Mutating a nanobody against primosomal protein N'

The target was primosomal protein N' (replication factor Y), a superfamily II helicase, possibly represented here by a single domain.

Target sequence: MDALCPVCGQPMSWVSGHFHCDACHGDYQQTALCPDCQQPLQELKACGAVDYFCQNGHGMISKKRVQFTYSPYSEE

Starting nanobody, numbered sequentially along the chain: QVQLQESGGGLVQPGGSLRLSCAASGTRFRYRHMGWYRQAPGKERELVASILFGGNITYAESVEGRFTISRDNVKNTLYLQMNSLKPEDTAMYYCRDINTNSWGQGTQVTVSS

All structures and outcomes below were computed, and none was measured in an experiment.

The first trial made the mutation G54H in the nanobody's CDR2, where the glycine just grazed the target's P6. The variant was predicted to bind worse than the starting design, which stayed as the reference. It could not be placed on the target with confidence, perhaps because there was little room for a ring beside that proline.

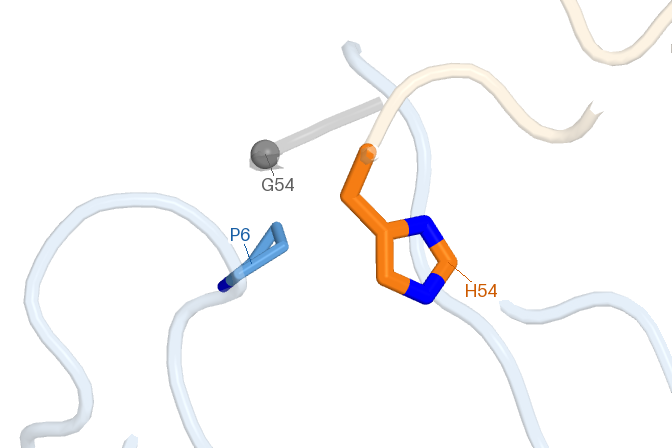
G54H near the target's P6, with the old side chain in gray, the new one in orange and target residues in blue. Here and below, any dashes link polar atoms that lie close in one sampled model; a bond that most other predictions lack is treated as absent in the text.

The second trial, R28H, replaced a CDR1 arginine that formed a salt bridge with the target's last residue, E76. It came out behind in the prediction and gave no reliable pose. Histidine is shorter and mostly uncharged, so it would probably be a poor partner for that glutamate.

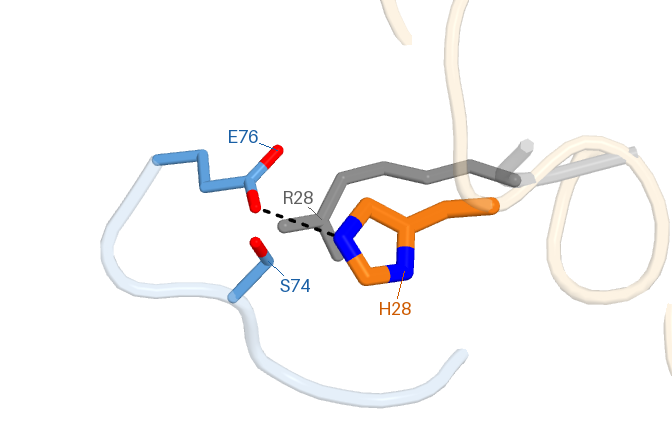
R28H with the target's S74 and E76.

G54D put a small acid in place of the CDR2 glycine at the edge of the target's P6. This was a poorer predicted binder, with no dependable placement. Aspartate is smaller than histidine, but it would bring a charge next to a nonpolar ring.

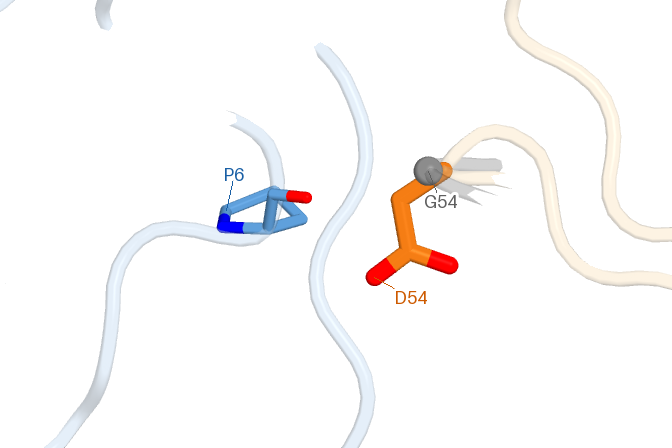
G54D laid onto the earlier design's pose, beside the target's P6.

G54N tried the corresponding neutral amide at the same spot by the target's P6. It too was predicted to bind worse, and its pose was uncertain. Since charged and neutral replacements both lost, the likelier explanation was that the position needed glycine's small size or its freedom of backbone conformation.

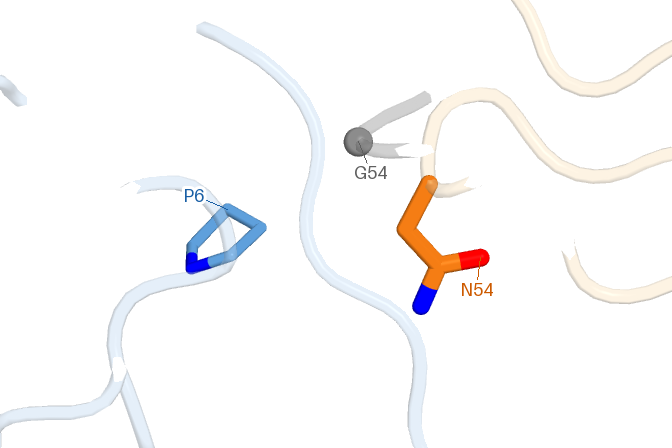
G54N beside the target's P6.

I98V shortened a CDR3 isoleucine that lay against the target's L33. The variant came out level with the reference in the prediction and was not kept. The valine rested on the target's P40 instead, and the nanobody's L47 picked up a contact with the target's C37. One nonpolar contact seemed to have been traded for another of similar worth.

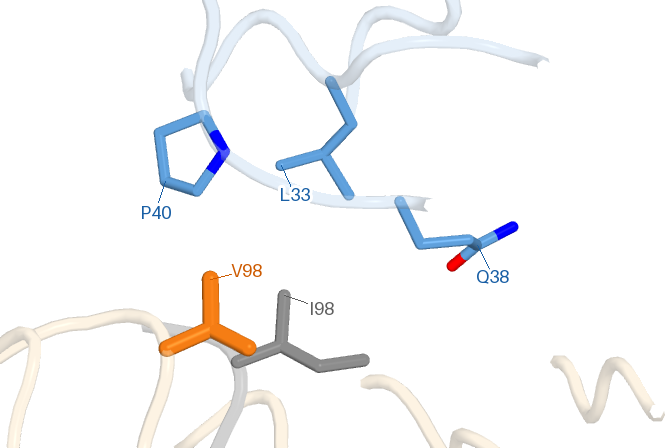
I98V with the target's L33, Q38 and P40.

The sixth trial combined Y31F, F53T and R96Q. In the reference, Y31 of CDR1 leaned on the target's P72, F53 of CDR2 nestled among P6, V7, Y28, S71 and P72, and R96 of CDR3 lay along Q39. The combination came out behind in the prediction, without a trustworthy pose. Threonine could hardly cover the surface that phenylalanine had, but the loss could not be assigned to any one mutation.

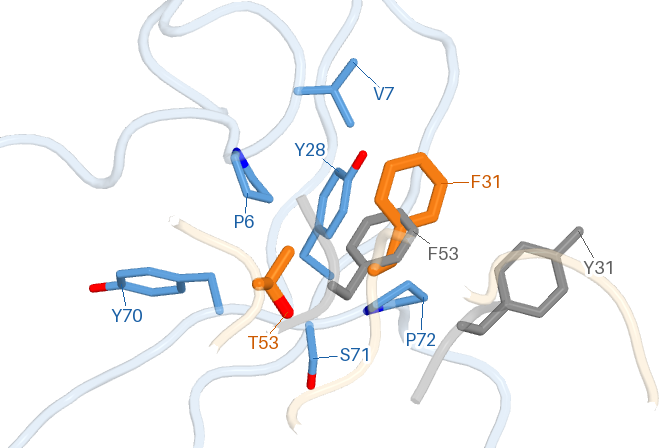
F53T and Y31F with the target's P6, V7, Y28, Y70, S71 and P72.

S50A removed the hydroxyl from a CDR2 serine that was hydrogen-bonded to the target's Q38. The result was a poorer predicted binder whose position on the target was unresolved. Alanine presumably gave up the hydrogen bond while offering nothing in exchange.

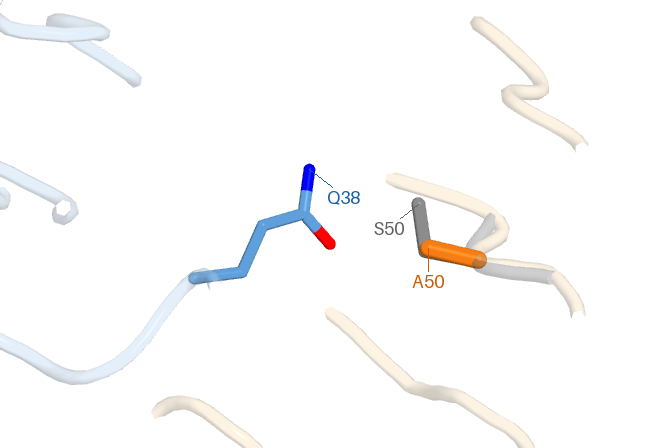
S50A laid onto the earlier design's pose, next to the target's Q38.

F53N changed only the CDR2 phenylalanine that sat among the target's P6, V7, Y28, S71 and P72. The variant was predicted to bind worse, and no convincing complex emerged. That patch is largely nonpolar, and a small amide would probably neither fill it nor find enough polar partners there.

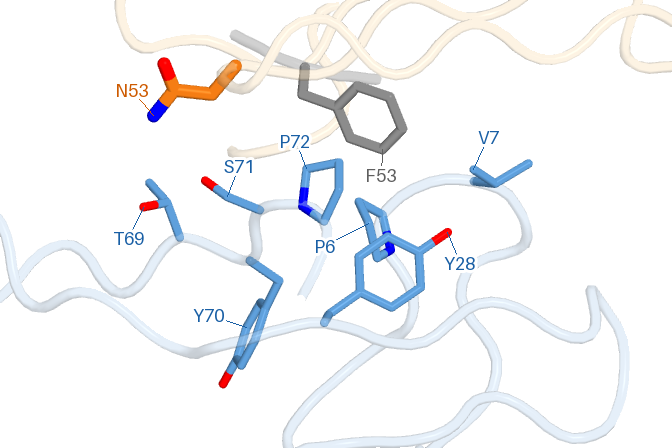
F53N with the target's P6, V7, Y28, T69, Y70, S71 and P72.

Y31H exchanged the CDR1 tyrosine resting on the target's P72 for a smaller ring. It came out ahead in the prediction and became the reference. The histidine still lay against P72, so the contacts did not explain the gain. Flat rings stack well on proline, and the more compact one may simply have fitted more easily.

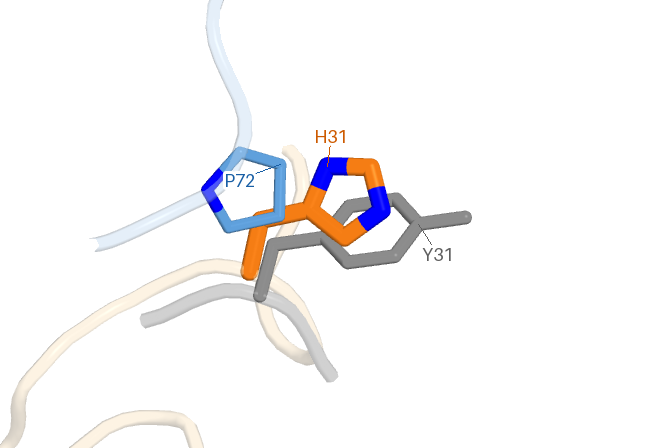
Y31H against the target's P72.

Next, S50M put a long nonpolar side chain in place of the serine bonded to the target's Q38. It was predicted to bind about as well as the reference and was set aside. The methionine lay against the target's L33 and Q38, while the nanobody's I98 lost L33 and its R96 lost a hydrogen bond to the Q38 backbone. The framework residue Y37 moved its hydrogen bond from the backbone of the target's C37 to that of Q38 and also met Q39, and the nanobody's H33 reached the target's S71. Unlike alanine, methionine apparently added enough packing to offset what was lost.

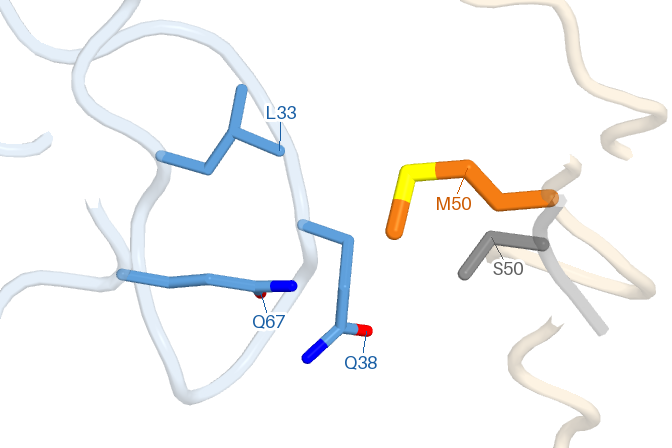
S50M with the target's L33, Q38 and Q67.

L52Y enlarged a CDR2 leucine that sat against T69, on one of the target's strands. This was a far poorer predicted binder, and it could not be docked with any certainty. The leucine probably occupied a snug space that a long, rigid tyrosine could not enter without pushing the partners apart.

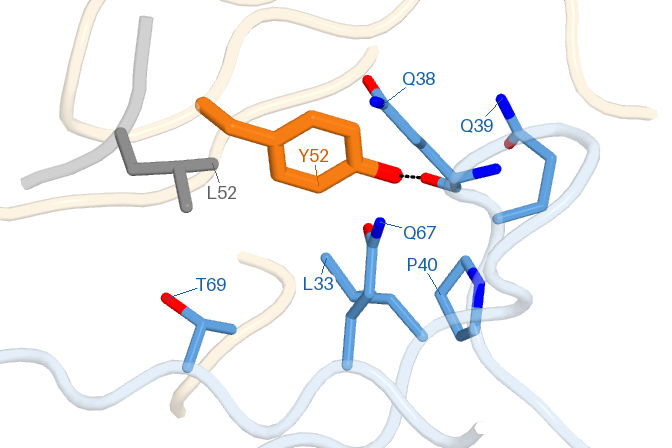
L52Y with the target's L33, Q38, Q39, P40, Q67 and T69.

H33E replaced a CDR1 histidine that both touched the target's T69 and hydrogen-bonded to it. The variant came out far behind in the prediction, with no reliable pose. Glutamate can accept a hydrogen bond from threonine, but its length may have put the charged group where it had no suitable partner.

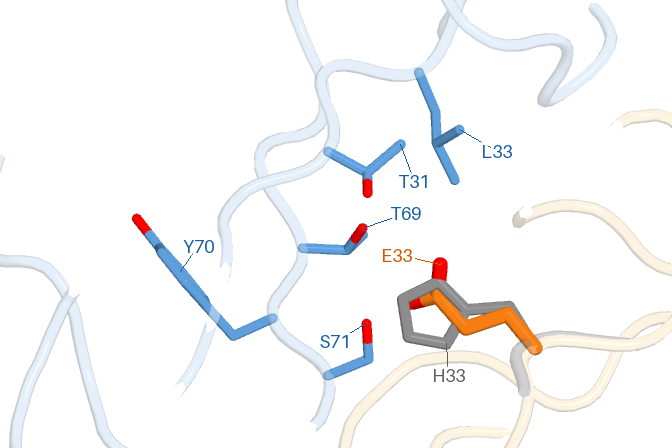
H33E laid onto the earlier design's pose, with the target's T31, L33, T69, Y70 and S71.

F53M substituted a flexible nonpolar chain for the ring lying among the target's P6, V7, Y28, S71 and P72. It was predicted to bind far worse, and its placement was uncertain. Together with F53N, this suggested that being hydrophobic was not enough and that the patch favored a broad, flat ring.

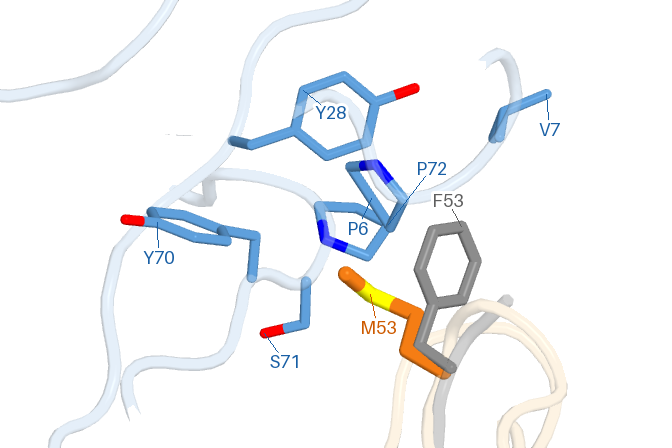
F53M laid onto the earlier design's pose, with the target's P6, V7, Y28, Y70, S71 and P72.

R96K kept the positive charge at a CDR3 position where arginine lay along the target's Q39 and, in this reference, hydrogen-bonded to the backbone of Q38. The variant was a far better predicted binder and became the new reference. Lysine stayed against Q39 and now formed a hydrogen bond with it. Around it, the nanobody's Y37 gained contact with Q39, its T58 bonded to Q38 and its N101 met P40. The slimmer side chain seemed to let this target loop settle more closely against the nanobody.

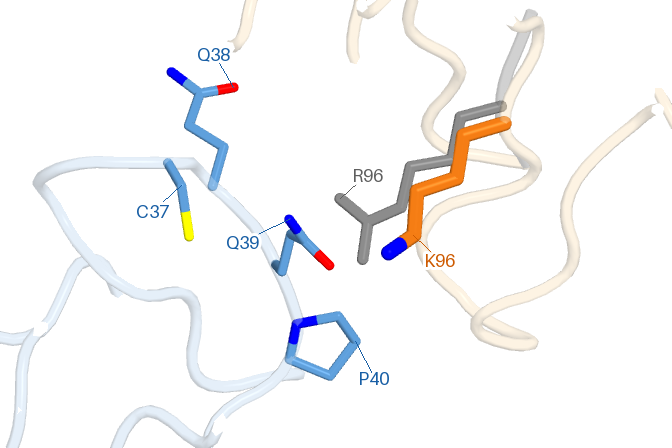
R96K with the target's C37, Q38, Q39 and P40.

The fifteenth trial brought together H33D, S50M and T100S. Beforehand, H33 touched and hydrogen-bonded to the target's T69, S50 bonded to Q38, and T100 in CDR3 had no consistent contact with the target. The combination was predicted to bind better, and all three mutations were carried forward in the reference.

The aspartate kept a hydrogen bond to T69, the methionine lay on the target's L33, and S100 remained free of lasting contacts. The nanobody's N99 gained a hydrogen bond to the target's T31. In exchange, the bonds from Y37 to the target's C37 backbone and from T58 to Q38 disappeared, as did the contact of F53 with the target's Y28. S50M alone had been neutral in an earlier background, and neither of the others was tried alone, so the credit belonged to the set.

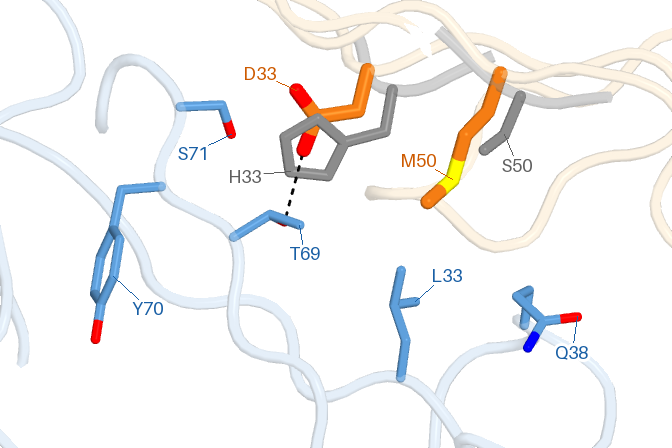
H33D and S50M with the target's L33, Q38, T69, Y70 and S71.

D33E lengthened the aspartate bonded to the target's T69 by one methylene group. It came out far behind in the prediction and gave no credible pose. The charge was unchanged, and glutamate had now lost to both histidine and aspartate, which pointed to reach and geometry as the problem.

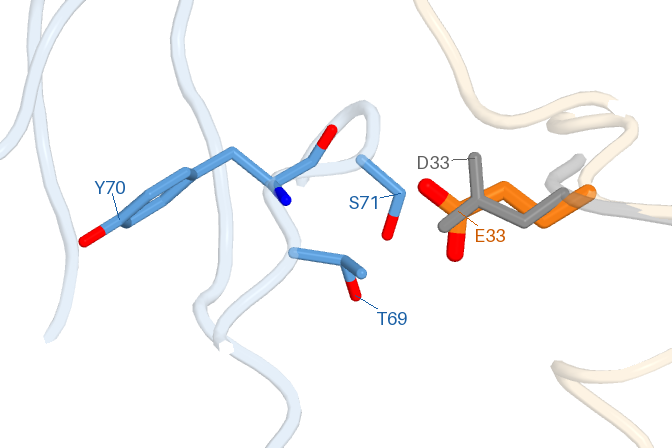
D33E with the target's T69, Y70 and S71.

K96R restored arginine where the lysine now hydrogen-bonded to the target's Q39 and rested on P40. The variant was predicted to bind far worse. Arginine made those same contacts, and the backbone of the nanobody's R45 gained a bond to Q39, but N101 lost the target's P40 and the framework residue W103 lost Q39. Lysine had thus been strongly favored in two backgrounds, plausibly because the bulkier guanidinium group kept its neighbors off the loop.

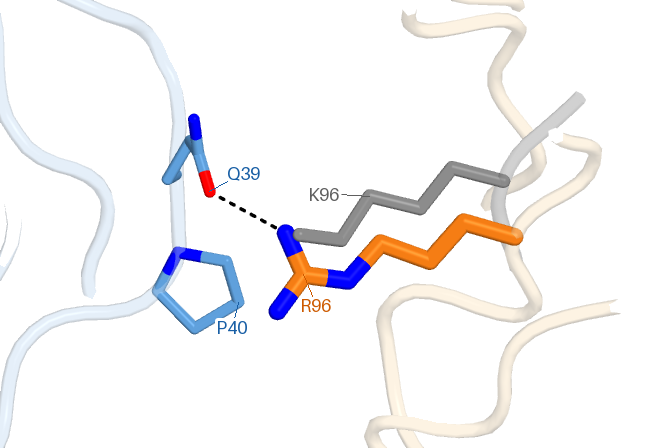
K96R with the target's Q39 and P40.

R28K altered the CDR1 arginine, which by this stage only brushed the target's S74. The variant was an equally good predicted binder, near enough, and the reference was unchanged. Lysine formed a salt bridge with the target's E76, and the nanobody's M50 gained contact with Q38. An ion pair at a probably exposed chain end may be worth little, in which case the earlier loss with histidine might have involved more than the salt bridge.

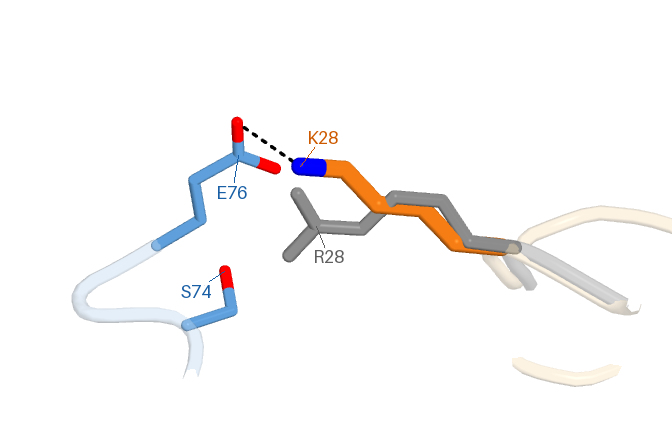
R28K with the target's S74 and E76.

The nineteenth trial combined H31Y, D33N and F53Y. In the reference, H31 lay on the target's P72, D33 bonded to T69, and F53 sat among P6, V7, S71 and P72. The combination came out far behind in the prediction. Y31 kept P72, and Y53 kept the phenylalanine's contacts and added the target's Y28, but N33 only skimmed T69, Y70 and S71. Hydrogen bonds from the nanobody's K96 to Q39 and from N99 to T31 were also lost. The weakened polar contacts offered a plausible explanation, and tyrosine had already trailed histidine at position 31, but the separate effects were unknown.

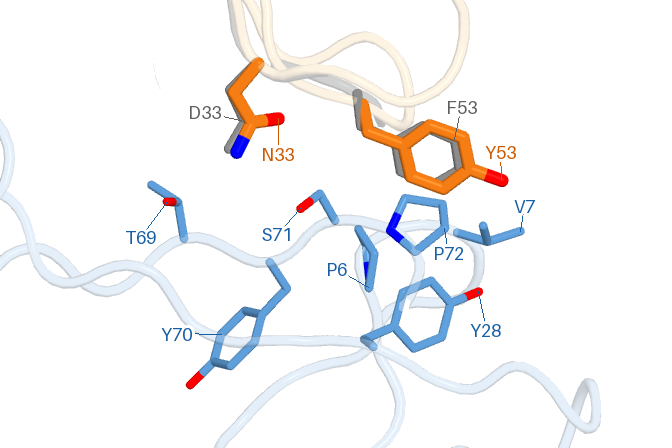
F53Y and D33N with the target's P6, V7, Y28, T69, Y70, S71 and P72.

The best design overall was the one from the fifteenth trial, carrying Y31H, H33D, S50M, R96K and T100S. It was predicted to bind far better than the starting nanobody, and its interface was modelled with confidence.

Final sequence: QVQLQESGGGLVQPGGSLRLSCAASGTRFRHRDMGWYRQAPGKERELVAMILFGGNITYAESVEGRFTISRDNVKNTLYLQMNSLKPEDTAMYYCKDINSNSWGQGTQVTVSS

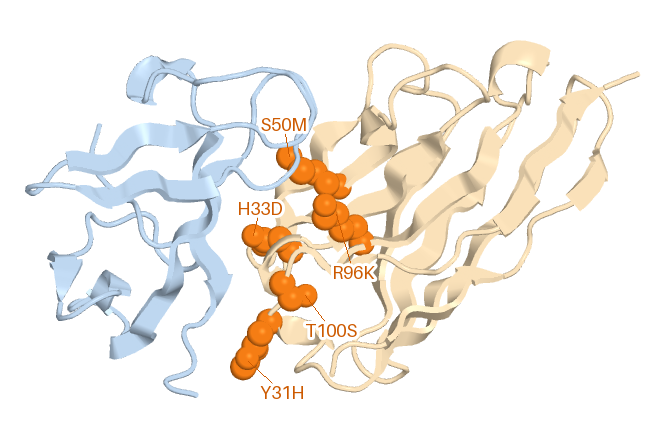
The final complex, with the target in pale blue, the nanobody in pale orange and the side chains that differ from the start as orange spheres.

Taken together, the predictions favored a binder that held both the target's strands and its Q38 to P40 loop. At the loop, the clearest preference was for lysine over arginine at nanobody position 96, bonding to Q39 and resting on P40, with Y37, L47, N101 and W103 gathered around the loop. The target's P6, V7, S71 and P72 were best covered by phenylalanine at 53, with histidine at 31 also against P72. The target's T69 suited leucine at 52 and a compact hydrogen-bonding residue at 33, histidine or the final design's aspartate, while the nanobody's N99 bonded to the target's T31 and S71 nearby.

There was more latitude around the target's L33 and Q38, where position 50 accepted a hydrogen-bonding serine or a space-filling methionine, and 98 accepted isoleucine or valine. Position 28 did about equally well with either long basic residue. The predictions argued against histidine at 28, glutamate at 33, alanine at 50, tyrosine at 52, the nonaromatic residues tried at 53, and each replacement tried for the glycine at 54.